Substitutions in a nanobody designed against YceD

The site on the large ribosomal RNA subunit accumulation protein YceD from Tolumonas posed a mixed chemical problem. Acidic and hydrophobic side chains lay close together, and covering such a surface risks burying charges without partners. All structures and binding outcomes here were computed predictions, not measurements.

Target sequence: MQKVKLPIKIDPVRCAAKRLDYQGIVEAKHMPRLAESSKRIVGDIEATLSLFTDAQGLVVLQGTAEVTLIVECQRCSGEFEYHCKAAFSYTPLLKNTIEDELPESYELVELDENGEFDLNELLEDELILSMPIVAMHPEDECPMAGAQMTWGEINPADERPNPFAVLTSLKRK

Starting nanobody: QVQLQESGGGLVQAGGSLRLSCAASGNRSLLRYMGWYRQAPGKEREFVAAIRKGGEIEYADSVKGRFTISRDNAKNTVYLQMNSLKPEDTAVYYCASLGGYYWGQGTQVTVSS

Computed backbone of the complex, before any changes:
């Protein structure tokens, strides 16, 4: 069965009024910042999204995202699969939103001039936030477990993709 | 979007202490994960410390036990207390959000022998 591709732009107020639910994918090509934060993305991002109005009358966008990444272990330099999972709850920033009164569990999403947000960007932010800063194999799966970590010398002849490559093209805006 | 402003850098003797501050403003969901990176001359930028809105903290091995990161969520400010400084800690220190996607302009820390 072919999985359903999720919409790129969503009007959360209208969708919440209809109590819409989404389950589907976002293609990895729409996740450039996530791709640069890893060695590569395996397959597509799988996501769920529910839009509704909560008991306080707030519009809520609640969901999950999952993806498998290939990352480099900082201890042994070997590549391994990291199963990245995020769960999130957002409310759109509306003209009548009082941020100090929002539940602490809700994050804010800003809307464009059409009252919409970009789902790809939201999911990408959540996945990046769920990644470890220092990626390592689980302790019992790393061939270098227990070895002292040494900070390697950076050799100009060995300079090939900066291990912090996410920082070169994504700093803008 | 996000604006990050570092302060507190300077010149200090080995064994001394400094406290860096990063004042942040902008989209609060992008400020849930903040931290510090540093870059010494001729080296690649490296992770130092990070703290999530909920208080979860990570440190680089090279600074554990000497550096302490904290945050004041009401002021959107992150602090890096640096103790027992060594000459190898000399670098430009950058405040960052979203795992290093947004960066401040950096503040110089120089540790003399």
């Amino acid at each position: 069965m072919q999985k359903v591709k999720l919409p790129i732009k969503i009007d959360p107020v209208r969708c919440a009024a209809k109590r819409l639910d989404y389950q589907g994918i976002v293609e990895a090509k729409h996740m450039p910042r996530l791709a640069e934060s890893s060695k590569r993305i395996v397959g597509d991002i799988e996501a769920t999204l529910s839009l509704f109005t909560d008991a306080q009358g707030l519009v809520v966008l609640q969901g999950t995202a999952e993806v498998t990444l290939i990352v480099e272990c900082q201890r042994c330099s070997g590549e391994f699969e990291y199963h990245c999972k995020a769960a999130f709850s957002y409310t759109p920033l509306l003209k009548n939103t009082i941020e100090d009164e929002l539940p602490e569990s809700y994050e804010l999403v800003e809307l464009d001039e059409n009252g919409e947000f970009d789902l790809n960007e939201l999911l990408e932010d959540e996945l990046i936030l769920s990644m470890p800063i220092v990626a390592m194999h689980p302790e019992d799966e790393c061939p270098m477990a227990g070895a002292q970590m040494t900070w390697g010398e950076i050799n100009p002849a060995d300079e090939r993709p900066n291990p912090f490559a996410v920082l070169t093209s994504l700093k803008r805006k | 979007q996000v604006q990050l402003q570092e302060s507190g850098g300077g010149l200090v003797q080995a064994g001394g202490s400094l406290r860096l501050s990063c004042a942040a403003s902008g989209n609060r969901s992008l400020l849930r994960y903040m931290g510090w990176y540093r870059q010494a001359p001729g080296k690649e930028r490296e992770f130092v410390a990070a703290i999530r809105k909920g208080g979860e903290i990570e440190y680089a091995d090279s600074v554990k036990g000497r550096f302490t990161i904290s945050r004041d969520n009401a002021k959107n400010t992150v602090y890096l207390q640096m103790n027992s400084l060594k000459p190898e800690d000399t670098a430009v220190y950058y405040c960052a959000s979203l795992g290093g996607y947004y960066w401040g302009q950096g503040t110089q820390v120089t540790v003399s022998s």

Residues are numbered sequentially along each chain, without an antibody numbering scheme. Each step made substitutions in the parent, meaning the best binder so far, and was compared with it.

Step 1. Arg28Ile with Tyr101Phe gave a large loss of predicted affinity. In the parent, Arg28 of CDR1 hydrogen-bonded to the backbone of target Tyr106, while Tyr101 of CDR3 lay against target Arg33 and Leu170. Both substitutions removed polar groups, but the variant could not be placed reliably, leaving the cause open.

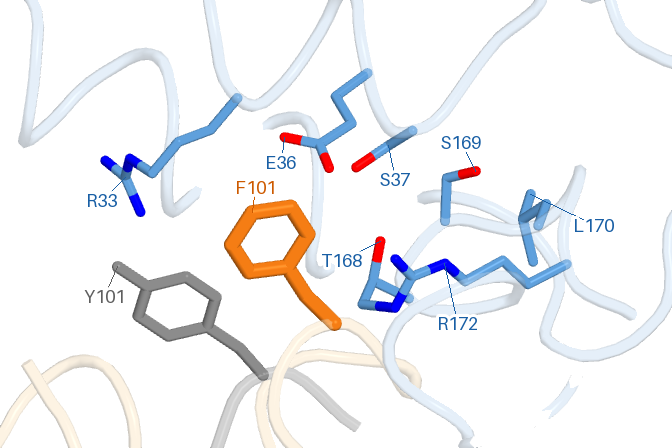
Tyr101Phe near target Arg33 and Leu170, with the old side chain gray, the new one orange and target residues blue. Only one of the repeated predictions is pictured each time, with dashes for its possible hydrogen bonds; the text counts only contacts that most of the models share.

Step 2. For Leu98Lys with Tyr101Glu, the result was a loss of predicted binding. Leu98 of CDR3 had rested on target Leu129, so a charge there may have been costly. No dependable structure emerged to test this.

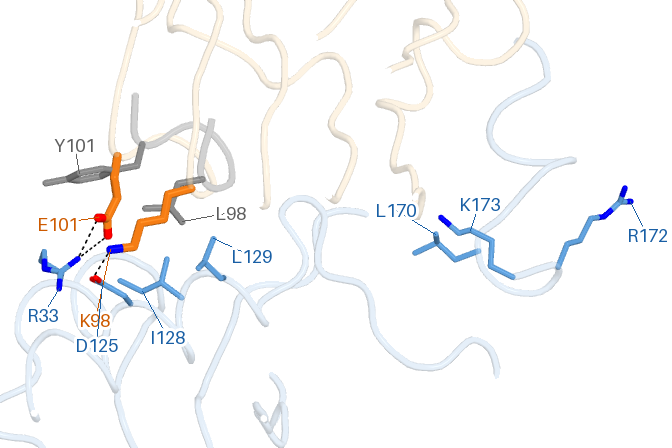
Leu98Lys and Tyr101Glu near target Arg33, Leu129 and Leu170.

Step 3. The binder bearing Asn27Phe and Arg52Phe was predicted to hold the target less well than the parent. Asn27 of CDR1 had only grazed the target, but Arg52 of CDR2 donated a hydrogen bond to the backbone of target Leu129, which a phenyl ring cannot do. The variant's placement was uncertain.

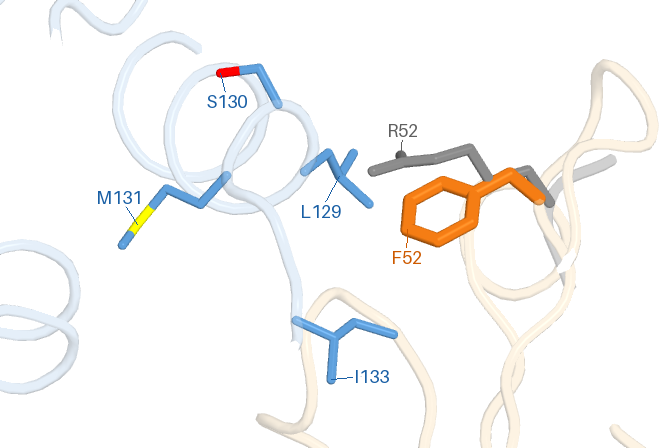
Arg52Phe, overlaid on the parent's pose, near target Leu129 and Met131.

Step 4. With Arg52Lys and Gly99Leu, the binder was a much stronger predicted hit. In a shifted pose, Lys52 bonded to the backbones of both target Leu129 and Met131 and packed against target Leu129 and Ile133. Where Gly99 of CDR3 had made no stable contact, Leu99 covered target Asp125 and Ile128, and its backbone bonded to target Arg33. Either improvement in fit could explain the gain, and both substitutions were carried forward.

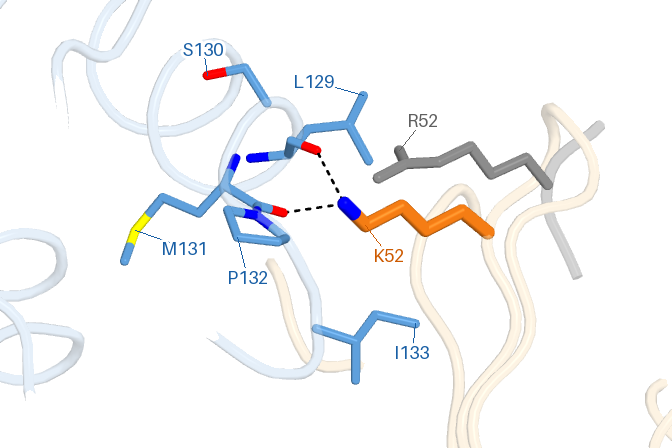
Arg52Lys beside target Leu129, Met131 and Ile133.

Step 5. Leu30Ile and Tyr33Trp, both in CDR1, yielded a far looser predicted binder. Position 30 hardly engaged the target in either form. Binder Tyr33 had touched target Ile128, Leu129, Ile133 and Phe164, whereas tryptophan retained only Leu129 and Phe164. The larger ring may have forced the accompanying shift, which cost binder Lys52 its bond to target Met131.

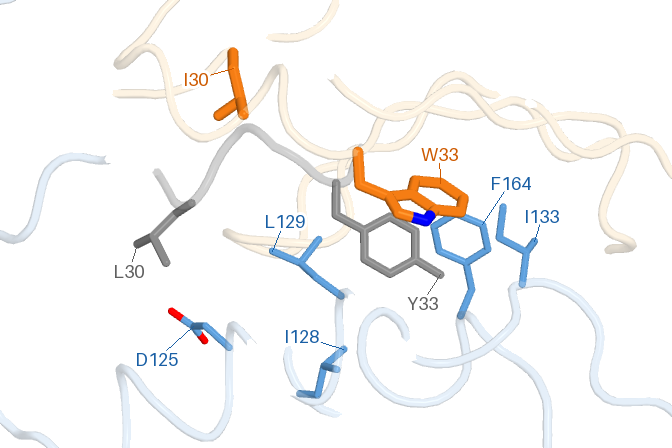
Tyr33Trp and Leu30Ile near target Ile128, Leu129, Ile133 and Phe164.

Step 6. Ala50Leu with Glu56Ile, in CDR2, lowered predicted affinity sharply. Ala50 had skimmed target Ile133, while Glu56 packed against that residue and bonded to its backbone. The binder moved and neither replacement kept a stable contact, suggesting that added hydrophobic bulk could not stand in for that fit.

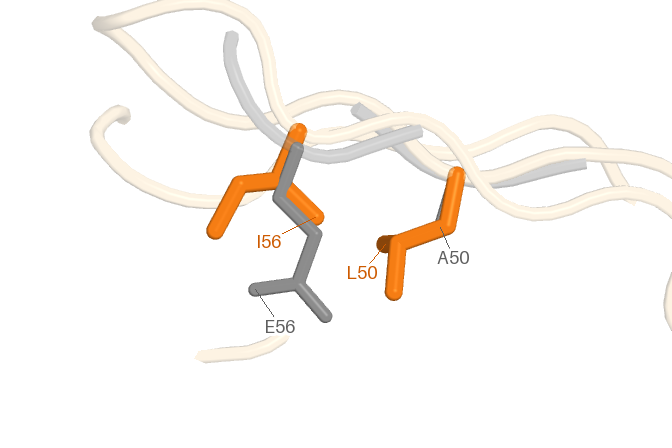
Glu56Ile and Ala50Leu, with the parent overlaid on the new pose and no target residue near enough to draw.

Step 7. Arg32Ile with Lys52Gln produced a large loss of modelled binding. Arg32 of CDR1 had formed salt bridges with target Glu107 and Glu126 and a hydrogen bond with target Tyr90; isoleucine merely brushed target Leu129. Gln52 lost both of lysine's backbone bonds. Removing two positive charges probably suited this acidic surface poorly.

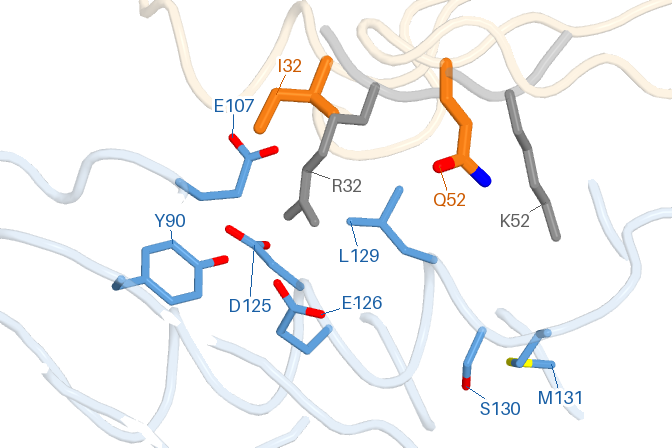
Lys52Gln and Arg32Ile near target Tyr90, Glu107, Glu126, Leu129 and Met131.

Step 8. The binder carrying Asn27Leu and Ile57Leu was expected to bind less well than the parent. Asn27 had lain against target Glu110, and Ile57 of CDR2 at the edge of target Ile133. Neither leucine held a contact. The pose changed and binder Arg32 lost its links to target Tyr90 and Glu126, so the damage may have been indirect.

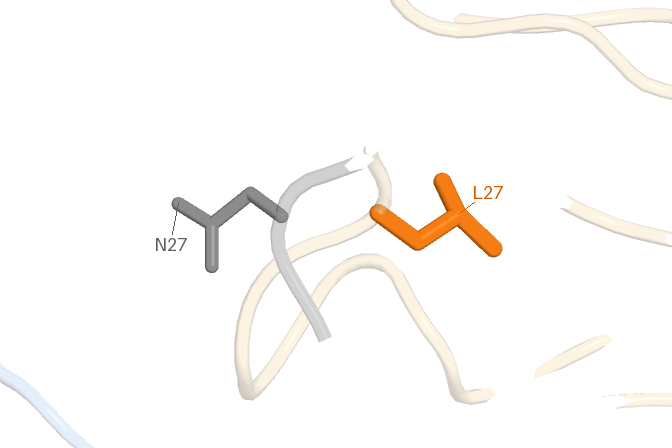
Asn27Leu, with the parent overlaid on the new pose and no target residue within drawing distance.

Step 9. With Arg32Lys and Ala50His, the binder was a much weaker predicted hit. Lys32 kept the salt bridge to target Glu107 but lost target Glu126 and Tyr90, perhaps because one amine cannot span as many partners as a guanidinium group. His50 packed on target Ile133, but binder Tyr33 lost that residue and target Ile128 as the pose shifted.

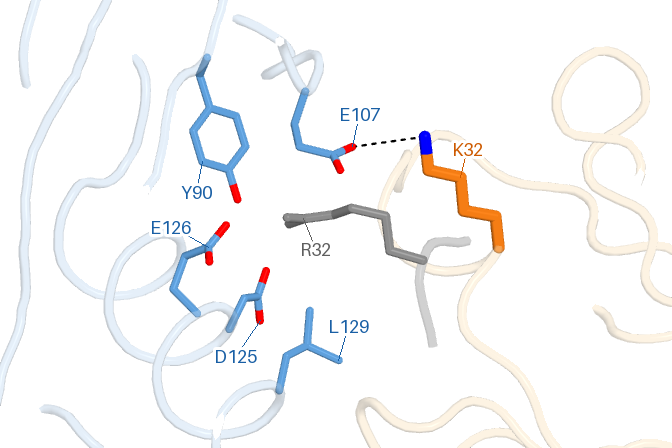
Arg32Lys among target Tyr90, Glu107 and Glu126.

Step 10. Ala50Val and Leu99Tyr yielded a far looser binder in the model. Both enlarged side chains facing the hydrophobic patch, at target Ile133 and Ile128 respectively. Crowding was plausible, but no trustworthy pose was available to show it.

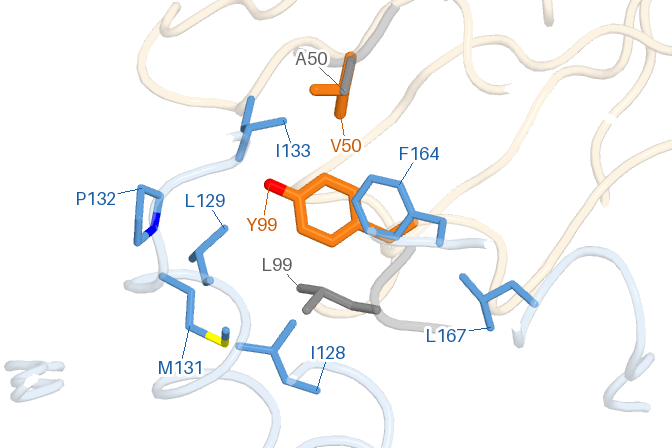
Leu99Tyr and Ala50Val, overlaid on the parent's pose, near target Ile128, Ile133 and Phe164.

Step 11. Tyr33Phe with Leu98Lys reduced predicted affinity. Phe33 retained only target Phe164 from tyrosine's broad footprint. Lys98 gave up leucine's packing on the same target residue and scarcely reached target Asp125. Poorer hydrophobic cover probably contributed, although a specific role for the tyrosine hydroxyl was not established.

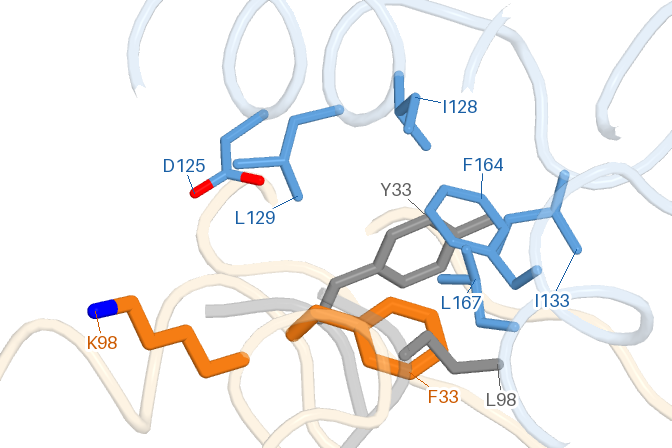
Tyr33Phe and Leu98Lys near target Asp125, Leu129 and Phe164.

Step 12. For Arg32Tyr with Leu98Asn, the result was a large loss of predicted binding. Tyrosine could not reproduce arginine's salt bridges, and asparagine was a polar replacement for a leucine that met target Phe164. Without a credible pose, both explanations remained inferences.

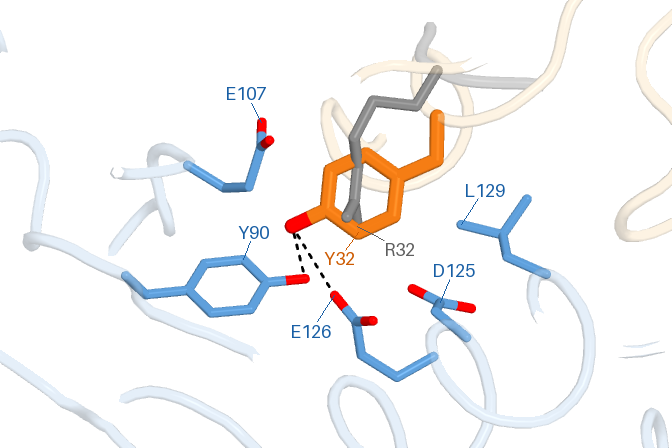
Arg32Tyr near target Tyr90, Glu107 and Glu126.

Step 13. The binder bearing Arg28Thr and Tyr101Glu was predicted to hold the target better than the parent. Thr28 abandoned arginine's contacts with target Tyr106 and Leu108. Glu101 stayed against target Arg33 but lost tyrosine's contacts with target Leu167 and Glu36. These losses did not explain the gain, although glutamate may have complemented the nearby positive charge. Both substitutions were carried forward. Tyr101Glu had accompanied a loss in step 2, with a different partner and parent.

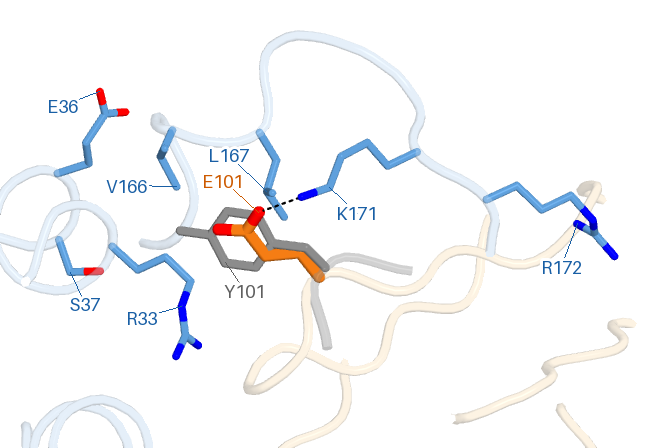
Tyr101Glu near target Arg33, Glu36 and Leu167.

Step 14. With Lys52Met and Glu101Asp, the binder was a much weaker predicted hit. Methionine lacked the amine that had bonded to the backbones of target Leu129 and Met131, and aspartate shortened the side chain facing target Arg33. The variant's position was too uncertain to distinguish these effects.

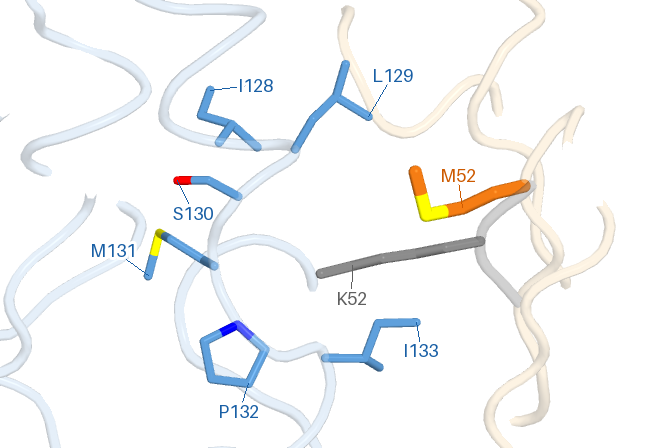
Lys52Met beside target Leu129, Met131 and Ile133.

Step 15. Ile57Leu and Leu98Val yielded a far looser predicted binder. Leu57 again made no lasting contact, and Val98 met target Leu129 where leucine had met Phe164. In the altered pose, binder Tyr33, Ala50 and Glu56 all lost interactions with target Ile133, suggesting that even conservative substitutions could unseat the binder from this patch.

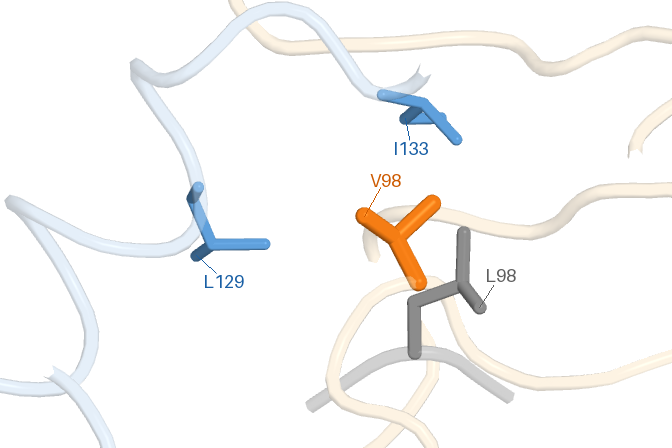
Leu98Val near target Leu129 and Ile133, with the parent overlaid on the new pose.

Step 16. Arg32Lys with Tyr33Asn caused a large drop in predicted affinity. Lys32 touched target Glu107 without forming any salt bridge, and the small, polar Asn33 kept only target Leu129. The binder shifted, apparently weakened at both the acidic and hydrophobic parts of the site.

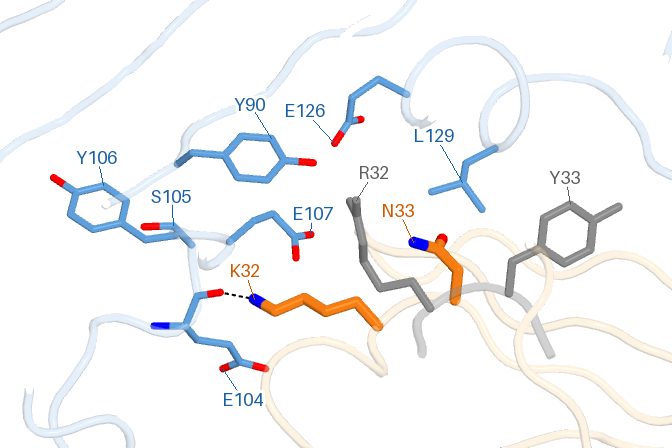
Arg32Lys and Tyr33Asn near target Tyr90, Glu107, Glu126 and Leu129.

Step 17. For Asn27Ser with Leu99Tyr, modelled binding fell far below that of the parent. Asn27 had contacted target Glu110, and Leu99 had fitted against target Asp125, Ile128 and Leu129. As in step 10, no reliable pose emerged, consistent with tyrosine being too bulky at position 99.

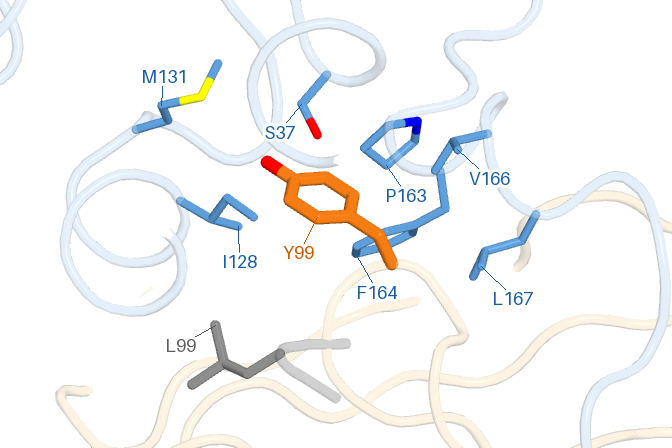
Leu99Tyr, overlaid on the parent's pose, near target Ile128, Phe164 and Leu167.

Step 18. The binder bearing Thr28Arg and Glu101Val was predicted to bind better than the parent. Where threonine had held no contact, the restored Arg28 bonded to the backbones of target Pro103 and Tyr106 and packed on target Leu108. Val101 exchanged target Arg33 for target Leu167 and Lys171, plausibly a good match for its small nonpolar side chain. Both were kept. This variant differed from that of step 4 only at position 101, so in that background the predictions preferred valine to tyrosine.

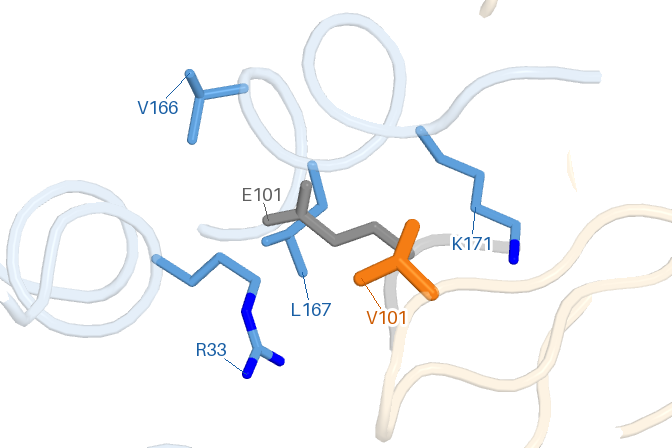
Glu101Val near target Arg33, Leu167 and Lys171.

The step 18 variant was the best overall. It differed from the start by Arg52Lys, Gly99Leu and Tyr101Val, with much stronger predicted binding and a confidently modelled interface.

Final nanobody: QVQLQESGGGLVQAGGSLRLSCAASGNRSLLRYMGWYRQAPGKEREFVAAIKKGGEIEYADSVKGRFTISRDNAKNTVYLQMNSLKPEDTAVYYCASLLGVYWGQGTQVTVSS

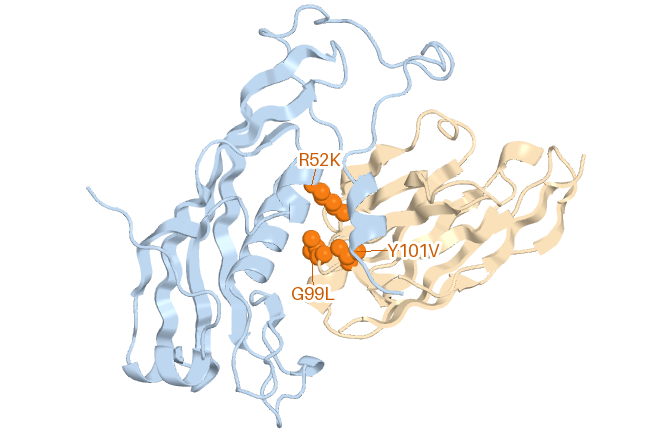
The final complex, with the target pale blue, the binder pale orange and side chains differing from the start as orange spheres.

The predictions favored a binder that paired the target's polar groups while closely covering its hydrophobic patch, although paired substitutions left most individual contributions inferred. Among binder residues, Arg32 bridged target Glu107, Glu126 and Tyr90, while Lys52 and Glu56 bonded to the target backbone between Leu129 and Ile133. Tyr33 covered target Ile128, Leu129, Ile133 and Phe164, supported by leucines at binder positions 98 and 99 and a small alanine at 50. Valine suited binder position 101, beside target Leu167, and Arg28 supplied useful but apparently dispensable bonds at the edge. The predictions disfavored replacing Arg32 even with lysine, removing the charge at 52, altering Tyr33, shortening Leu98 or making it polar, and adding bulk at 50 or an aromatic ring at 99.